Nanobody mutations against a putative transcriptional repressor from Streptococcus

Target sequence: MFDHERLKNRRLALNLRPKDIYVILGVTKATYANWESGARVPQEHDIKKLEMIFDVEEDYFIDKTHIVEVFPKLSDTNKRLVETYAHDLYLQQLESER

Starting nanobody, numbered sequentially along its chain: QVQLQESGGGLVQAGGSLRLSCTASGRTFSEFSIGWFRQAPGKDREFVAAISSKGRIVDNAGSVKGRFTISRDNAKNTVYLQMNSLKPEDTAVYYCAAFRVRYDGGGGLLDYWGQGTQVTVSS

Structure prediction before any mutation:
């Protein structure tokens, strides 16, 4: 999963303006703003450009622990376990919100 | 300071090829990512391809997919853009740029731009 907060935090840590990034990328100000806010996810080639501009390693902006990244790699048995546990937690959450 | 000089532009028939060169002087070539950008009349500047100081390549998969190849010759302080299967829509001024993040002082981006070289692809 693309980590939009890590993108914004890296830019701020390097004291870069959004313009310093979107001009090099060749994208609009609005497109870049949507990536930082999480409203849109950049394509893979744009993620690679971000990695180059920010001088970071491959997949720096990818949260590899996110369920979207991990779940497809699980066995069918483990997928079923995760689905069951997630449903049970959701039911518990609804009960505690009462 | 880094100074960049593009060369290799010109007029070519559609379907033809050109090889652009970007030669750097000044600070060490090895510190910077080098990229190619293009700007057609009345349009915004467009990213074409870049190669990092460590040799990692990024291109603009949409508009130039499979047609343009970037490479780097550190011995000559030169980055090349091989452009094949040229189309009239590739007509633009092509710029090279050197860029890197600045870790000293207050941060920011160091970027240096060449003067540009015209590429014209006739139909």

The structures and binding effects described here, however plausible, are computed rather than measured.

1. Were the binder to carry S33T+I34M+V58T, how would it fare against the target? Likely worse than the starting design, which remains the running best. Binder Ser33 originally rests on target Met52, Val58 lies against target Lys48, Lys49 and Met52, and Ile34 makes no lasting contact. The variant cannot be placed reliably on the target. A polar threonine may suit Val58's site poorly, though no mutation is isolated.

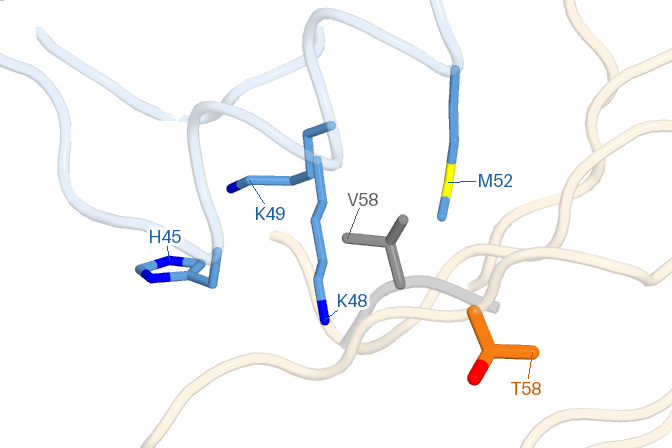
V58T is shown near target His45, Lys48, Lys49 and Met52, with the old side chain gray, the new one orange and target residues blue. In every panel, a dashed line is a polar contact in that particular model; the text counts only contacts that most of the models share.

2. Does the I34L+Y103R+D111Y variant hold the target more tightly? Seemingly not; its predicted grip loosens. Of the residues replaced, only Tyr103 steadily engages the target, leaning on its Leu14 and hydrogen-bonding to its Asp55. Arginine gives up the aromatic ring, a plausible cost, but the new contacts are uncertain.

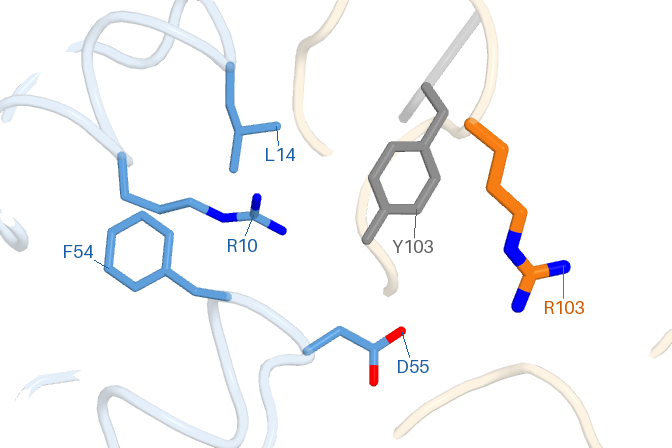
Y103R is shown near target Arg10, Leu14, Phe54 and Asp55.

3. What does S52N+V58A+G108T mean for target engagement? Probably weaker engagement, by prediction. Binder Ser52 and Val58 both touch target Met52 beforehand, while binder Gly108 shares a backbone hydrogen bond with target Leu14. No clear binding arrangement emerges afterward. Alanine may be too small to cover the surface that valine covers.

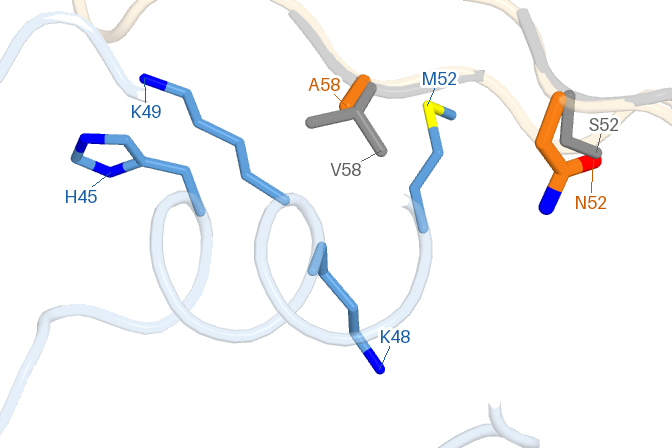
V58A and S52N are laid onto the earlier pose near target Lys48, Lys49 and Met52.

4. How would the binder fare with S53E alone? It is predicted to do better, and becomes the running best. Binder Ser53 has no steady partner, and the new glutamate sits near target Asp55, where like charges should repel. The benefit may be indirect, since hydrogen bonds appear from binder Asn60 to target Lys49 and from binder Tyr103 to target Arg10.

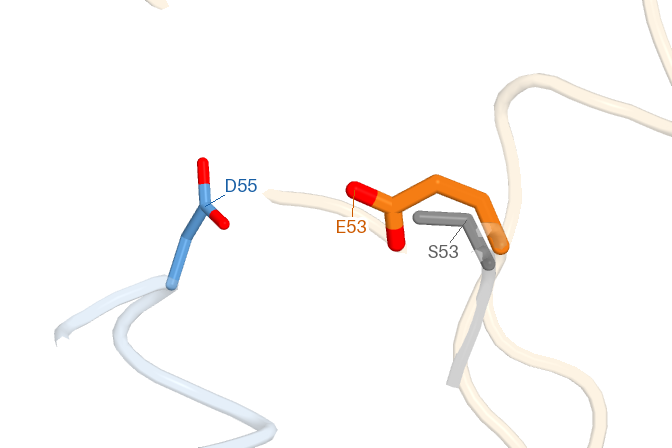
S53E is shown beside target Asp55.

5. Does adding R56H+G108D+L109Y tighten the hold? Seemingly not; the modelled grip loosens greatly, with no dependable placement. Binder Arg56 forms a salt bridge with target Glu51, which a shorter, mostly neutral histidine is unlikely to keep. The other mutations disturb the binder's CDR3 loop where it meets target Leu14 and Asp20, so the damage may be shared.

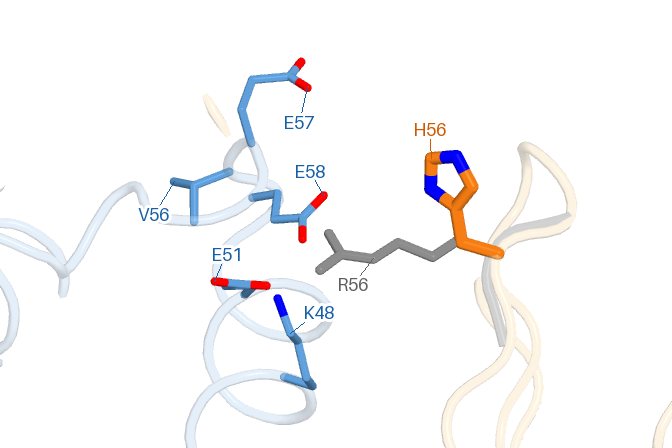
R56H is laid onto the earlier pose near target Lys48, Glu51 and Glu58.

6. What is the consequence of F99L for engagement? Much weaker engagement is predicted. Phe99, in the binder's CDR3, nestles against target Met52 and Ile53, whereas the leucine variant finds no convincing fit. Leucine is also hydrophobic, which suggests that this site needs the breadth of an aromatic ring as well.

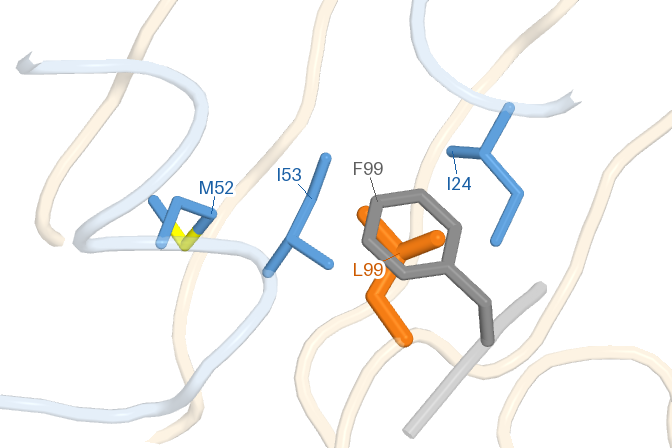
F99L is shown with target Ile24, Met52 and Ile53.

7. Were the binder to carry I51L+G106A+G108L, how would it compare with the running best? Likely far worse. Binder Ile51 only grazes target Met52, but the backbones of Gly106 and Gly108 hydrogen-bond to target Asn15 and Leu14, respectively. Added side chains may crowd or reshape this loop, though the variant's structure is too uncertain to tell.

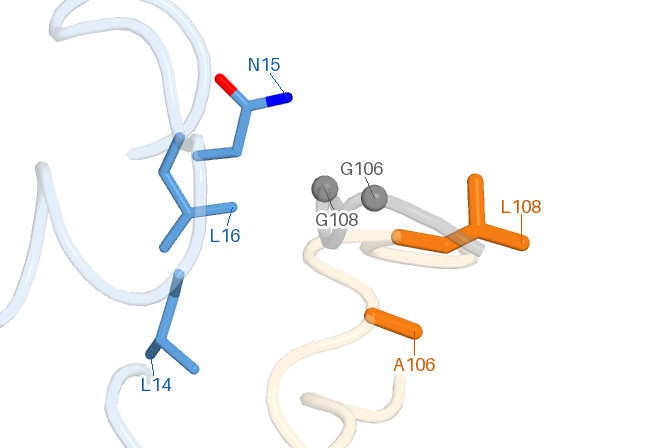
G108L and G106A are laid onto the earlier pose beside target Leu14, Asn15 and Leu16.

8. Does the T28G+E53S+F99W variant grip more tightly? Seemingly not; its computed hold weakens. Binder position 28 stays out of contact, and Trp99 touches target Ile24 and Met52 in place of Met52 and Ile53. Binder Lys54 gains a salt bridge to target Asp55, but the hydrogen bonds that arrived with Glu53 disappear. Undoing S53E may therefore explain the setback.

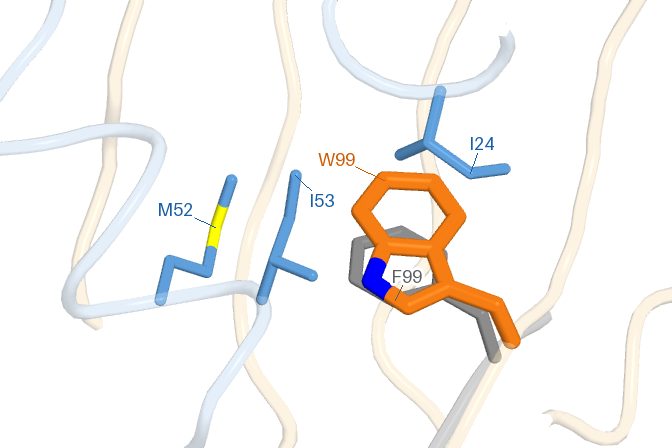
F99W is shown with target Ile24, Met52 and Ile53.

9. What would L109P do to target engagement? It is expected to weaken it sharply. Leu109, in the binder's CDR3, lies against target Asp20, and with proline the complex has no well-defined arrangement. Proline both shortens the side chain's reach and constrains the backbone, and either effect could unseat the loop.

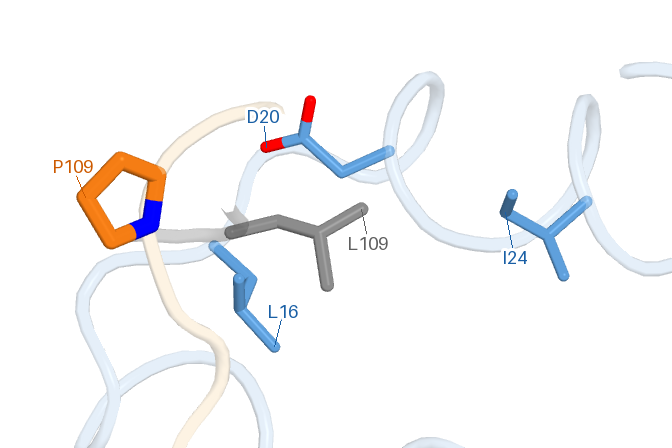
L109P is laid onto the earlier pose near target Leu16, Asp20 and Ile24.

10. How would a binder bearing S52M+G106P+G108Y fare? Likely far worse than the running best, and its contacts cannot be assigned. Binder Ser52 only brushes target Met52 at this stage, while the glycines bond through their backbones to target Asn15 and Leu14. A rigid proline, which lacks an amide hydrogen, and a bulky tyrosine may spoil that close approach.

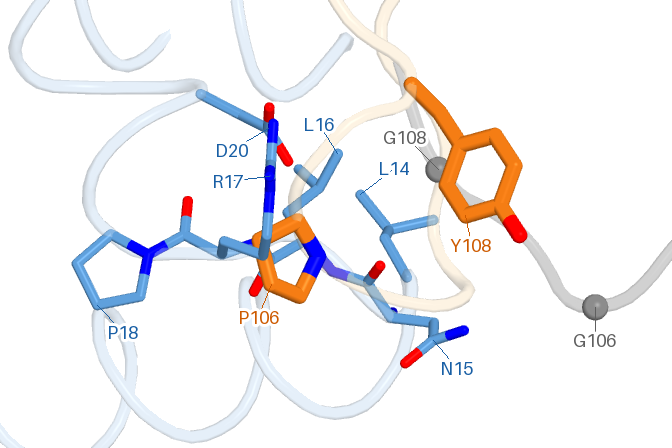
G108Y and G106P are laid onto the earlier pose near target Leu14, Asn15, Leu16 and Asp20.

11. Does Y103R+G108H+L109Y give a firmer hold? Seemingly not; the predicted grip is much looser. Binder Tyr103 hydrogen-bonds to target Arg10 and Asp55 and rests on target Leu14, while binder Gly108 and Leu109 also help seat CDR3. No trustworthy pose remains. Arginine might be repelled by target Arg10, but the other mutations could matter as much.

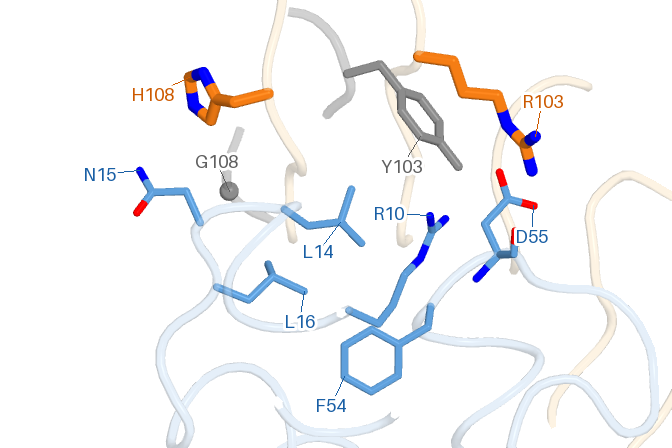
Y103R and G108H are laid onto the earlier pose near target Arg10, Leu14, Asn15 and Asp55.

12. How does V58E affect engagement? It probably weakens greatly, as modelled. Val58, in the binder's CDR2, sits against target Lys48, Lys49 and Met52. Glutamate might seem a natural partner for lysines, yet the variant settles into no clear position. Valine probably covers the methionine and the lysines' hydrocarbon stems, where burying a charge would be costly.

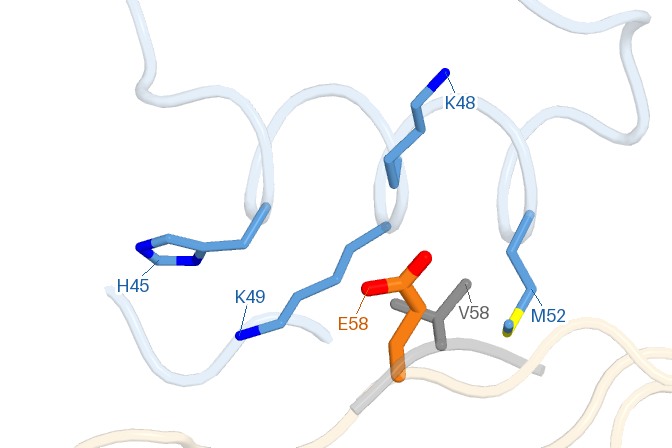
V58E is shown with target His45, Lys48, Lys49 and Met52.

13. Were the binder to carry F99W+G105S+D111L, how would it fare? It is predicted to do better, and these mutations join S53E in the running best. Binder Trp99 keeps phenylalanine's contact with target Met52 and trades target Ile53 for Ile24. Binder Leu111 skims target Val23, where aspartate had no partner, and position 105 stays free. Binder Lys54 gains a salt bridge to target Asp55, while Arg56 swaps its bridge with target Glu51 for a hydrogen bond to that residue's backbone. Broader hydrophobic cover may help, but the credit cannot be divided.

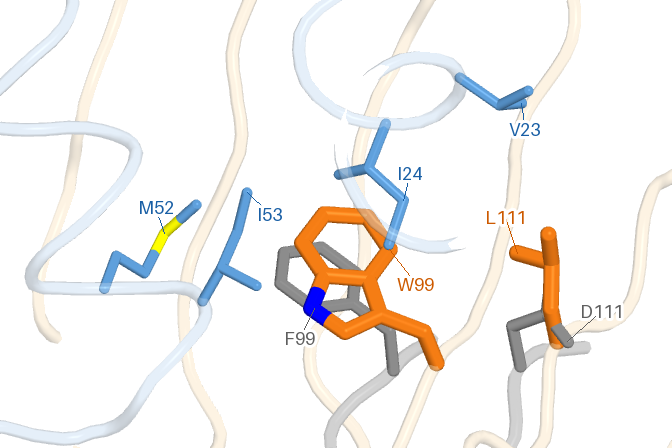
F99W and D111L are shown with target Val23, Ile24, Met52 and Ile53.

14. Does the R56L+L109K+L111D variant hold on more tightly? Seemingly not; its expected grip is far weaker and its placement unresolved. Leucine cannot reproduce binder Arg56's hydrogen bonds to the backbone of target Glu51 and Val56. Charges also replace binder Leu109, against target Asp20 and Ile24, and Leu111, near target Val23, which may suit that partly hydrophobic surface badly.

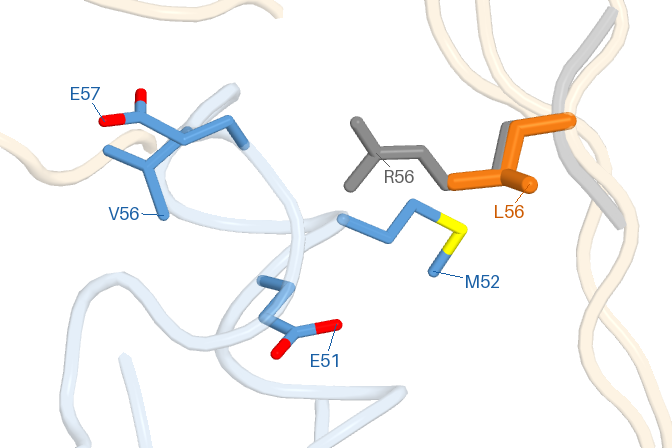
R56L is laid onto the earlier pose near target Glu51, Met52 and Val56.

15. What follows for engagement from V101P alone? Much weaker engagement is predicted. Binder Val101 touches target Leu14 and Leu16, whereas proline touches target Leu14 and Asp55. The salt bridge from binder Lys54 to target Asp55 goes, and that from binder Arg56 to target Glu51 returns. These mixed changes do not explain so large a decline.

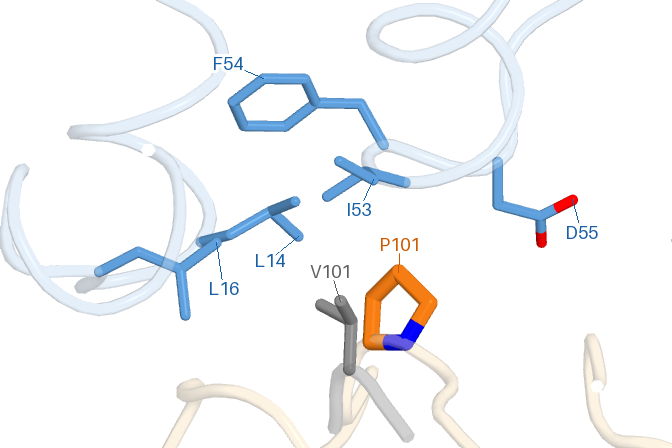
V101P is shown with target Leu14, Leu16, Phe54 and Asp55.

16. How would S33V+V101P+G108E compare with the running best? It is predicted to fare better, and all three mutations carry forward. Binder Val33 reaches target Asp55, where serine made no steady contact, and Pro101 lies against target Leu14, Phe54 and Asp55. Binder Trp99 gains a hydrogen bond to the backbone of target Met52, and Arg56 regains its salt bridge with target Glu51. Binder Glu108 merely grazes target Leu14, giving up glycine's backbone bond. Since proline alone fares badly, one or both companions apparently change how it fits.

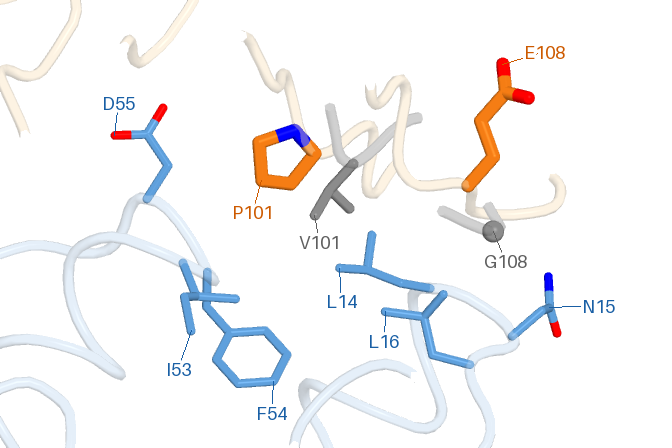
V101P and G108E are shown with target Leu14, Asn15, Phe54 and Asp55.

17. Does A50Y+Y103R+L111F strengthen the grip? Seemingly not; the modelled hold is far looser, with no reliable pose. Binder Ala50 sits against target Met52, where tyrosine may not fit, and Leu111 only brushes target Ile24. Arginine removes binder Tyr103, which lies across target Arg10, Ala13 and Leu14 and hydrogen-bonds to the backbone of target Phe54.

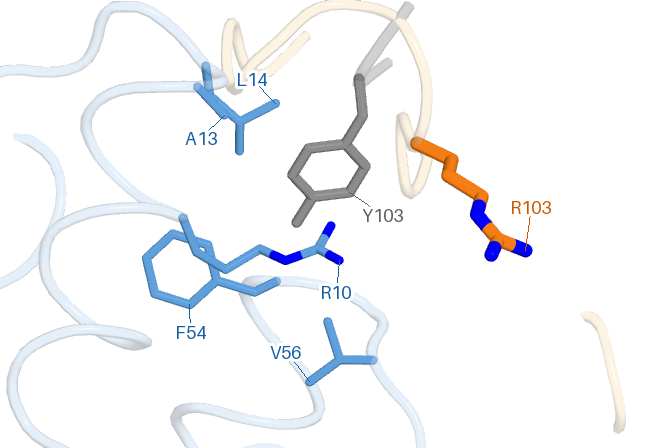
Y103R is laid onto the earlier pose near target Arg10, Ala13, Leu14 and Phe54.

18. What does W99F+Y103R+L111Y imply for engagement? Far weaker engagement is expected, and the new contacts are unclear. Binder Trp99 both presses on target Met52 and Ile53 and hydrogen-bonds to their backbone, but phenylalanine's ring has no donor. Losing binder Tyr103 probably adds to the cost, while position 111 has little contact to lose.

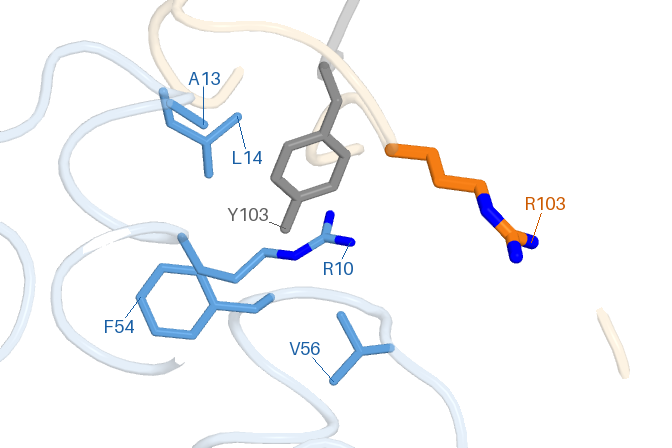
Y103R is overlaid on the earlier pose beside target Arg10, Ala13, Leu14 and Phe54.

The overall best is variant 16, which carries S33V+S53E+F99W+V101P+G105S+G108E+D111L. It is predicted to bind far better than the starting design, although its modelled interface is only moderately certain.

Its sequence: QVQLQESGGGLVQAGGSLRLSCTASGRTFSEFVIGWFRQAPGKDREFVAAISEKGRIVDNAGSVKGRFTISRDNAKNTVYLQMNSLKPEDTAVYYCAAWRPRYDSGGELLLYWGQGTQVTVSS

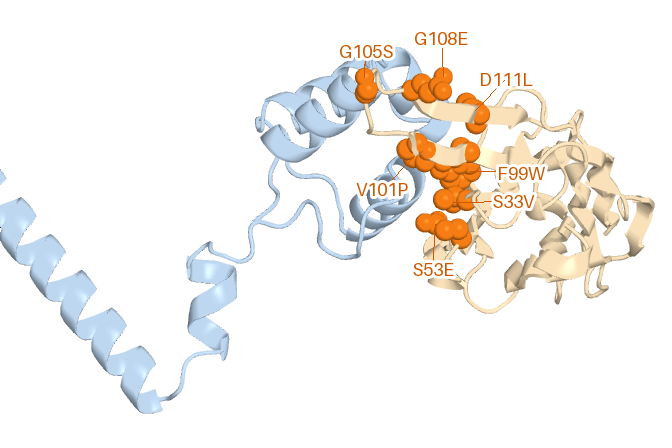
The final complex is shown with the target pale blue, the binder pale orange and side chains that differ from the start as orange spheres.

Against this target, the predictions favor close, largely nonpolar cover around its Met52. The binder supplies this with a large aromatic at 99, valine at 58, and the small Ala50 and Ser52, with tryptophan at 99 also able to bond to the target's backbone. Around them, framework Phe37 and Phe47 rest on target Ile24 and Lys49, and binder Arg56 offers a long, positive side chain to target Glu51.

Near target Leu14, the predictions favor keeping binder Tyr103 for its ring and hydrogen bonding, Gly106 and Gly107 for backbone bonds to target Asn15, and Leu109 for packing on target Leu16. Binder Glu53 helps despite a nearby like charge, whereas Pro101 is favored only alongside Val33 and Glu108.

The clearest things to avoid are F99L, V58E, L109P and unaccompanied V101P, each predicted to be very costly on its own. Every variant that replaces binder Arg56, Tyr103 or Gly106 also fares worse, though always with other mutations that may share the blame.